# An antibody Fv against a bacterial YdhG-like protein

The target is a bacterial protein containing a YdhG-like domain, and the sequence here may cover only that domain. The site is a largely helical surface with adjoining loops, where charged side chains surround small nonpolar patches.

Target sequence: MKELDHPLKKEVEVVRRLILGVDPEIREGIKWNAPSFRTTEHFATFNLRAKDRIRLILHFGAKVKATAKEGIEVADPSGLLEWLARDRCLVSFSDKNDVEAKRGALEAVIREWMRWV

Starting Fv: VH: DVQLQESGPSLVKPSQTLSLTCSVTGDLVADNFWSWIRKFPGNRLEYMGYVFDEEFIYYNPSLKSRISITRDTSKNQYYLDLNSVTTEDTATYYCANQNLQYWGQGTLVTVSA VL: DIVLTQSPATLSVTPGNSVSLSCRASQSVVPLLHWYQQKSHESPRLLIKYASELVSGIPSRFRGRGRGTRFRLSINSVETEDFGMYFCQQGFSSPKTFGGGTKLEIK

Modelled complex:
Amino acid sequence: MKELDHPLKKEVEVVRRLILGVDPEIREGIKWNAPSFRTTEHFATFNLRAKDRIRLILHFGAKVKATAKEGIEVADPSGLLEWLARDRCLVSFSDKNDVEAKRGALEAVIREWMRWV
Amino acid sequence: DVQLQESGPSLVKPSQTLSLTCSVTGDLVADNFWSWIRKFPGNRLEYMGYVFDEEFIYYNPSLKSRISITRDTSKNQYYLDLNSVTTEDTATYYCANQNLQYWGQGTLVTVSA
Amino acid sequence: DIVLTQSPATLSVTPGNSVSLSCRASQSVVPLLHWYQQKSHESPRLLIKYASELVSGIPSRFRGRGRGTRFRLSINSVETEDFGMYFCQQGFSSPKTFGGGTKLEIK
């Protein structure tokens, strides 16, 4: 984190803290050359290629439960998630205000996503 | 584990600024969310806001521009300033951590002429 | 703001009996609903986080359930130390908000 060179580094740091605060079992690591979060498997990884926004990809590792392959149910009443596949989602943040507006919804979807991991 | 303690005056005159300090032990104020909450007579709780750092702060719109929450990482403290107080700001004030799991003991502040 | 409506306002119970407290949200707060106990002259104590997760050190007679807009806190076989105020709190939408509380008192 301290070596991160990104215009939205503060927002990345804030989102990191929000994710880690969801559950004490969450560990931070590196995946796809970016900060990533795991329990038994990595389930959330930053995509920092764009400079005007940050993206968080919700995903699974190599093992996927049979029920997850049929369709993952994640409560998302605010419409936070952009579904890329049946088992992969994108969350975007454009600035500090966007992070604050989305922080409660992010916490909710991270907790729901972890139930499928 | 984490301990928080509020300090400051217990009596403030109307139109003055209410100023409180929260001292934190067992965790670092830096790189974390730190909150202020108040409880009015009659058991109504109001979330006032948080500070993460100087560039990332949240204030409840109900307090508009009257509220300021700041920190001093070298002292491991954070602060509440509430401007232009009235008797309606009489409450017990609490500091708390990110998840509102650890709370200070609370300090009653009375606004009275 | 998300309004949390707690009912009843006061609940009288004989120790040993079980009770259930209600919290209803004005819009979905999907699991970010938390329950606190506050006794006289004490700070709030977190009992249940995320609607149903019992906080470490809290007796197992406390149980939370619900999702969306309807939540309940149950206390199985109330003990004398359980009397006091109970608040629900949502963290889904800013600002965080609290319910008006339920006072649990001895019958």

The Fv's chains are marked HC (heavy) and LC (light), and residues without a chain label belong to the target. Numbering runs sequentially along each chain and follows no antibody scheme. All structures are predictions, and every binding outcome is inferred from them without measurement. Each step mutates the incumbent, the best design so far, and is compared with it.

## The helical face

Step 1 is HC F56→L + LC L32→V. HC F56 rests against V14, K96 and V99, while LC L32 lies over G104, E107 and A108. Engineered into the incumbent, the pair is predicted to loosen binding greatly. The variant cannot be placed reliably on the target. Both side chains shrink and may no longer reach their patches, but neither can be singled out.

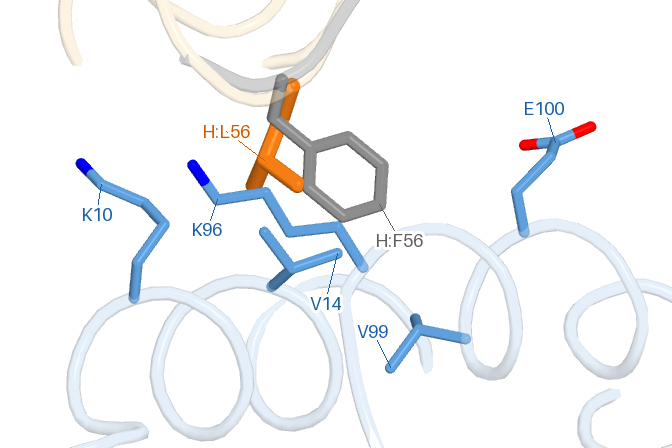
HC F56→L near V14, K96 and V99, with the variant overlaid on the earlier pose (old side chain gray, new one orange, target residues blue). Only one of the repeated predictions is pictured each time, with dashes for its possible hydrogen bonds; the description keeps to bonds found in a majority of the models.

Step 2 is HC F52→V + LC Y50→Q. HC F52 covers V14 and R17, and LC Y50 lies against E107 and R111, hydrogen-bonding to the former. The mutations severely compromise predicted affinity, and no trustworthy binding mode emerges. Flat rings suit the aliphatic stems of long charged residues, so losing either ring, or both, could be responsible.

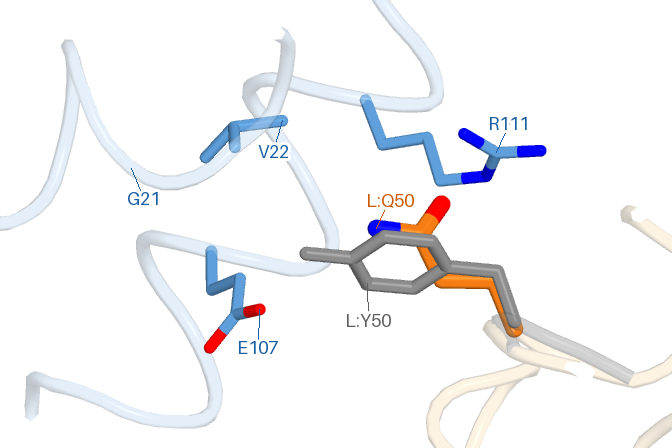
LC Y50→Q near E107 and R111, with the variant overlaid on the earlier pose.

Step 3 is LC P31→I, at a CDR-L1 proline that only grazes R111 and E112. Given this mutation, the variant is expected to surpass the incumbent, and it takes over. Isoleucine makes fuller contact with both residues. That may help, but so may freeing the backbone from proline, so the gain need not reflect a preference for bulk.

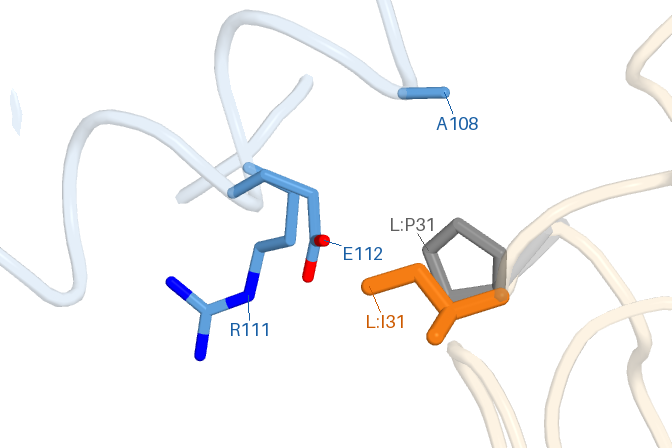
LC P31→I beside A108, R111 and E112.

## The heavy chain around R17

Step 4 is HC Q98→Y, where the CDR-H3 glutamine leans on R17. The variant is predicted to bind about as well as the incumbent, which stays. The tyrosine meets L18 and hydrogen-bonds to R103. Elsewhere, HC F56 reaches E100 and the LC G91 backbone bonds to R103. Giving up the R17 contact may offset these additions.

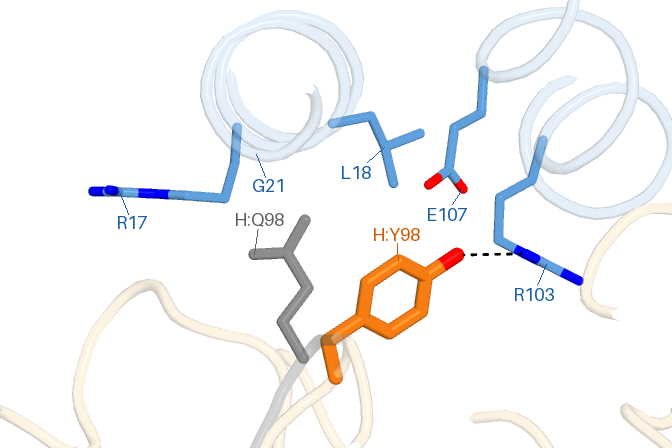
HC Q98→Y among R17, L18 and R103.

Step 5 is HC D31→Y. The aspartate sits near the like-charged E13 and forms a backbone hydrogen bond with R17. Relative to the incumbent, the mutation leaves the modelled association essentially unaltered and is not kept. The backbone bond survives, the charge pairing disappears, and HC Y50 gains a hydrogen bond to R103. Repulsion from E13 probably costs little.

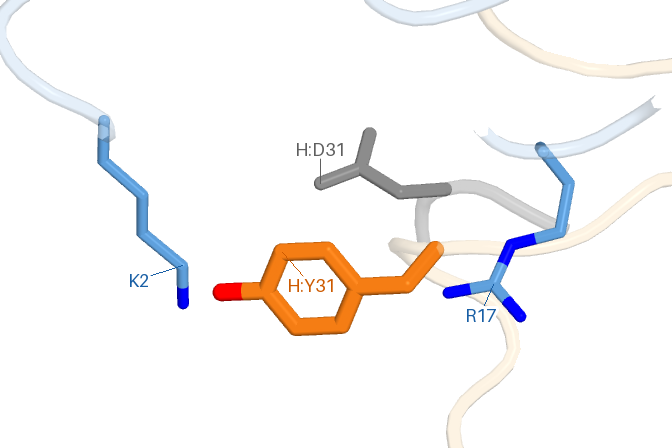
HC D31→Y near K2 and R17.

## The light chain from P77 to E112

Step 6 is LC F92→L, at a CDR-L3 ring touching P77, A105 and A108. The mutation is predicted to preserve binding, and the incumbent stands. Leucine only brushes G104, A105 and A108, and LC Y50 loses its hydrogen bond to E107. The thinner contacts do not explain the tie.

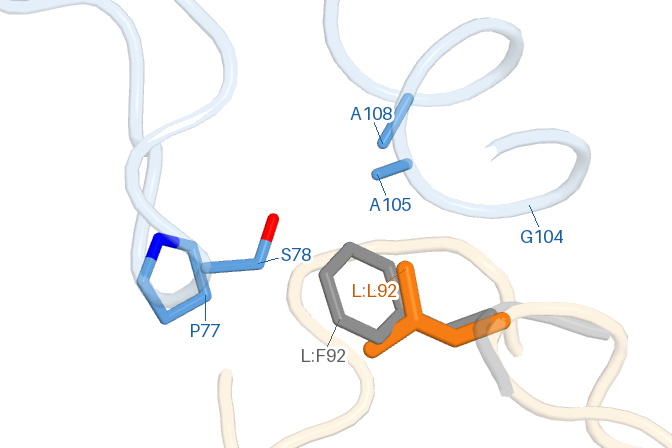
LC F92→L beside P77, G104, A105 and A108.

Step 7 is LC V30→Y, where valine contacts A75, P77 and E112. The mutation compromises computed affinity. Tyrosine keeps those partners, adds A108 and hydrogen-bonds to E112, while HC Y50 bonds to R103. However, E112 loses both its salt bridge with framework residue LC R67 and its contact with LC I31, and the bond from LC Y50 to E107 breaks. The large ring seems to disrupt more than it adds.

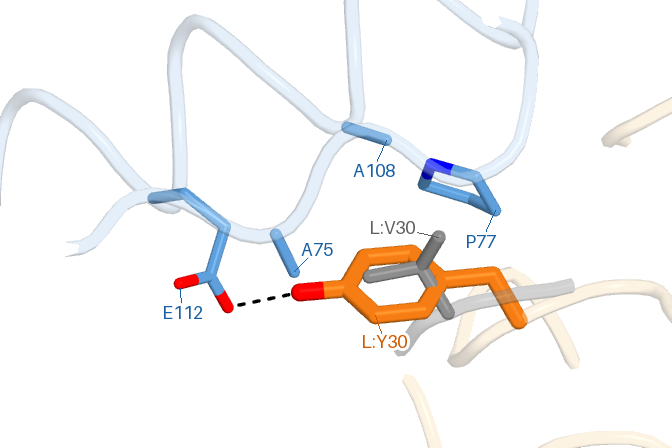
LC V30→Y against A75, P77, A108 and E112.

Step 8 is LC E53→Q, at the CDR-L2 glutamate that forms a salt bridge with R111. The variant is expected to fall short of the incumbent. Glutamine still hydrogen-bonds to R111, while LC I31 slips off E112. Because the two side chains have nearly the same shape, the missing charge is the likeliest cause.

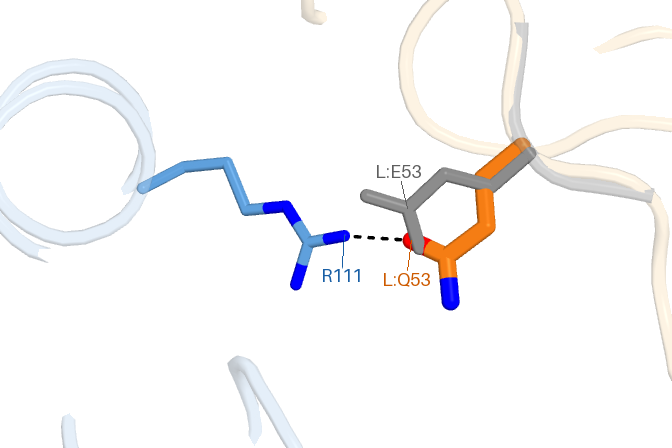
LC E53→Q facing R111.

Step 9 is LC G91→L, at a glycine in faint contact with G104. The variant is predicted to bind far less avidly than the incumbent, and its position on the target is unresolved. There may be no room for a large side chain so near the helix, or the loop may need glycine's backbone freedom.

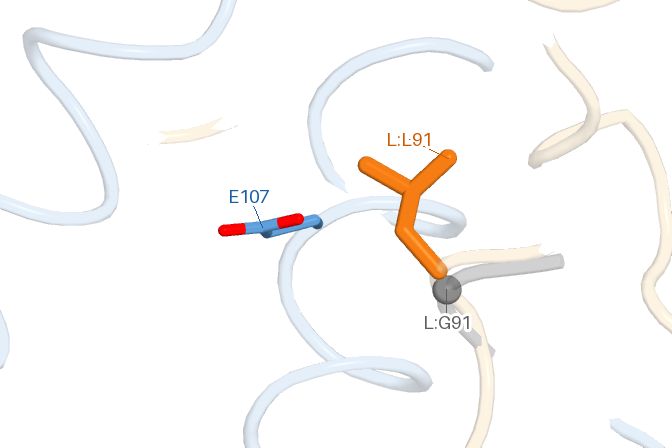
LC G91→L near E107.

Step 10 is LC Y50→W + LC F92→Y. LC Y50 contacts V22 and R111 and hydrogen-bonds to E107, while LC F92 covers P77, A105 and A108. Together, the mutations strengthen the predicted association, and the variant becomes the incumbent.

Tryptophan spans V22, E107 and R111 and hydrogen-bonds to the V22 backbone. Tyrosine keeps the old patch, extends to G104 and S78, and bonds to both the backbone and side chain of S78. Meanwhile HC N32 loses a hydrogen bond to R17, LC I31 leaves E112, and LC L32 leaves E107. Each ring now anchors a polar group to the target's backbone, which plausibly outweighs those losses, though their separate contributions are unknown.

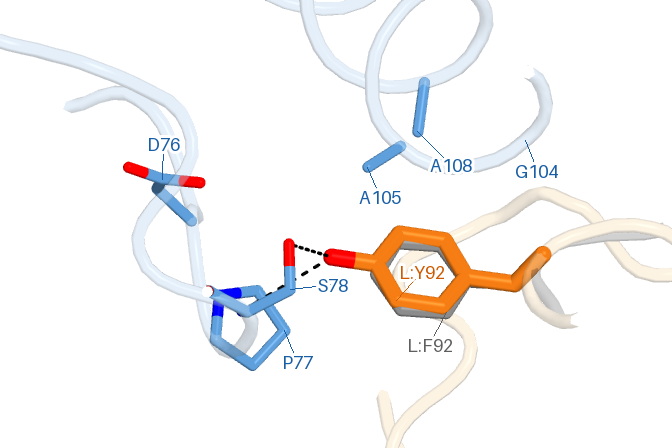
LC F92→Y beside P77, S78, G104, A105 and A108.

## CDR-L3 and the surroundings of E100

Step 11 is LC S94→H, where serine hydrogen-bonds to E100. Engineered into the incumbent, the mutation is predicted to loosen binding sharply. Histidine retains the bond and presses against E100, and HC Y50 gains a bond to R103. Yet HC F33 comes off V14, and LC Y92 loses its backbone bond and close contact with S78. The bulkier side chain may shift the Fv enough to disturb both chains' contacts.

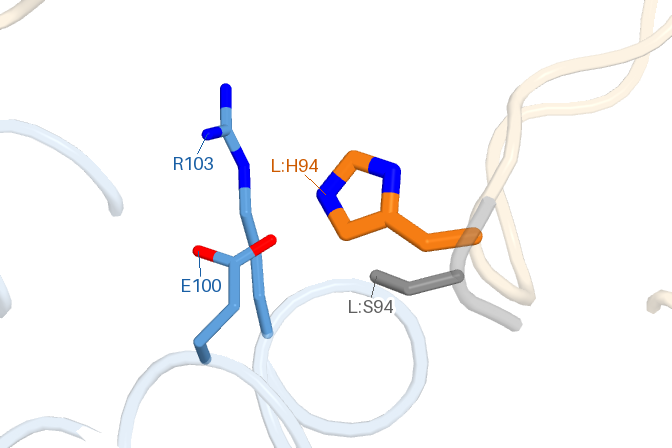
LC S94→H beside E100 and R103.

Step 12 is LC G91→W + LC Y92→T. The glycine just reaches G104, and the tyrosine covers P77, G104, A105 and A108 while bonding to S78. The pair drastically compromises predicted affinity, leaving no dependable model of the complex. Bulk at LC 91 is suspect given step 9, but losing the tyrosine's reach could also contribute.

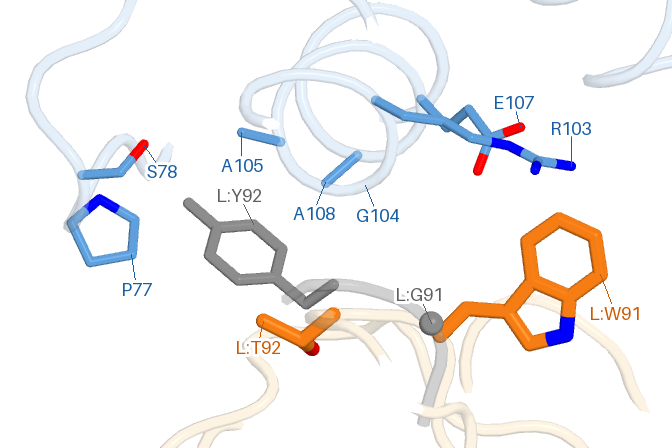
LC G91→W + LC Y92→T near P77, S78, G104, E107 and A108.

Step 13 is HC Y58→F + LC I31→V. HC Y58 rests on E100, and LC I31 on R111. The variant is expected to fall short of the incumbent. Phenylalanine still touches E100, while valine only skims R111 and E112. Removing a hydroxyl beside an acidic residue may matter, but the contacts do not establish which mutation is responsible.

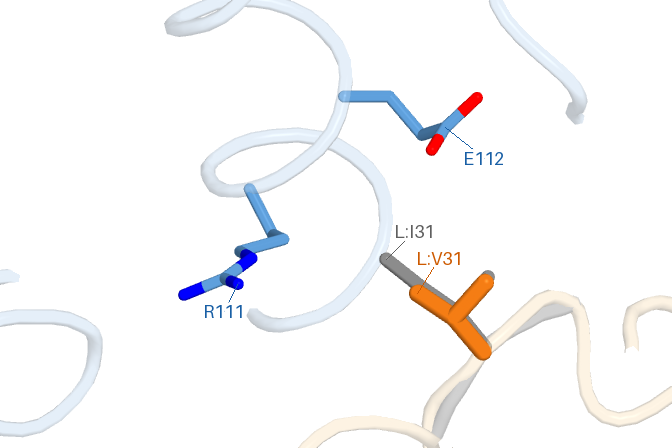
LC I31→V beside R111 and E112.

## The CDR-L1 rim

Step 14 is LC I31→T, again at the isoleucine lying against R111. The variant is predicted to bind more avidly than the incumbent and replaces it. Threonine makes only marginal contact with R111, but LC V30 and LC W50 both gain contact with A108. A small polar residue may suit this charged rim and let its neighbours settle closer. Direct contact alone cannot explain the preferences at this position.

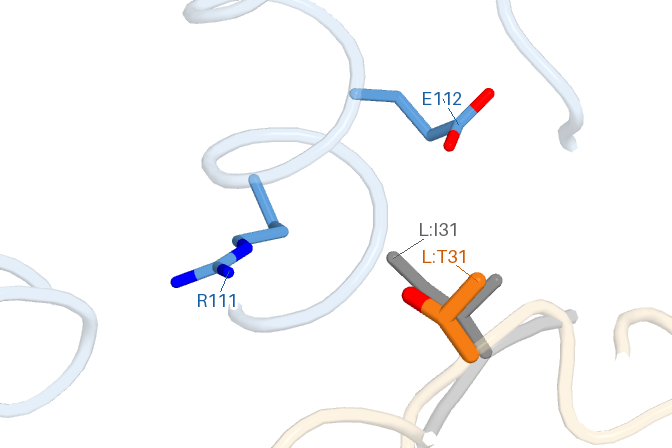
LC I31→T beside R111 and E112.

Step 15 is LC S28→D, where serine touches P77. The mutation leaves the modelled association about the same, so the incumbent is retained. Aspartate also touches P77, and its charge finds no partner, which probably accounts for the indifference.

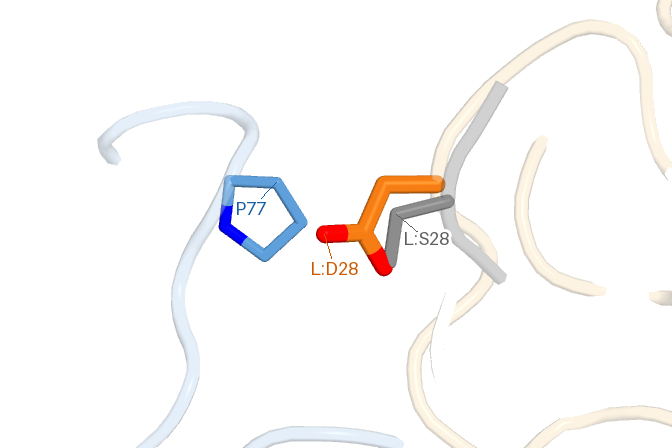
LC S28→D beside P77.

## The interface as a whole

The best design is the one from step 14. It differs from the start by LC P31→T + LC Y50→W + LC F92→Y and is predicted to bind far better, with a confidently modelled interface.

Final Fv: VH: DVQLQESGPSLVKPSQTLSLTCSVTGDLVADNFWSWIRKFPGNRLEYMGYVFDEEFIYYNPSLKSRISITRDTSKNQYYLDLNSVTTEDTATYYCANQNLQYWGQGTLVTVSA VL: DIVLTQSPATLSVTPGNSVSLSCRASQSVVTLLHWYQQKSHESPRLLIKWASELVSGIPSRFRGRGRGTRFRLSINSVETEDFGMYFCQQGYSSPKTFGGGTKLEIK

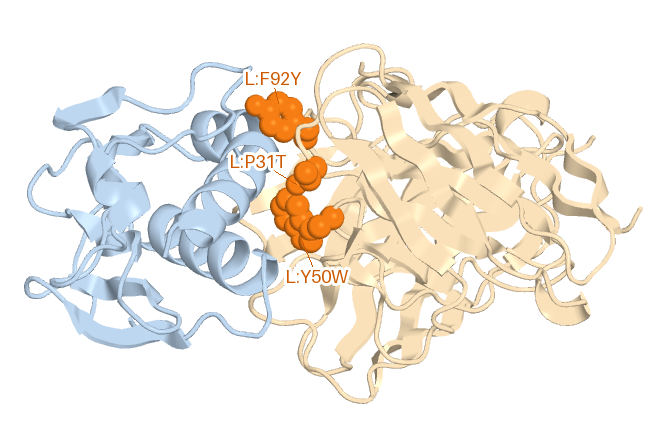
The whole final complex, with the target pale blue, the binder pale orange and the side chains that differ from the start as orange spheres.

The predictions favor a broad aromatic surface. HC F33, HC F52 and HC F56 surround V14, while HC Y50 and HC Y58 meet E100, although none is tested alone. On the light chain, the favored pairing uses rings that also hydrogen-bond: LC W50 to the V22 backbone and LC Y92 to S78.

An acidic LC 53 is favored opposite R111, and the model also retains salt bridges from LC R67 to E112 and from HC D53 to K10. Compact residues are preferred nearby: glycine at LC 91, serine at LC 94, valine at LC 30 and threonine at LC 31. HC 31, HC 98 and LC 28 tolerate the substitutions tried, without predicted gain.

The predictions argue against adding bulk at LC 30, LC 91 or LC 94, neutralizing LC E53, or shrinking several central contact residues at once. Extra contacts at the mutated position are a poor guide when they come at the expense of established ones elsewhere.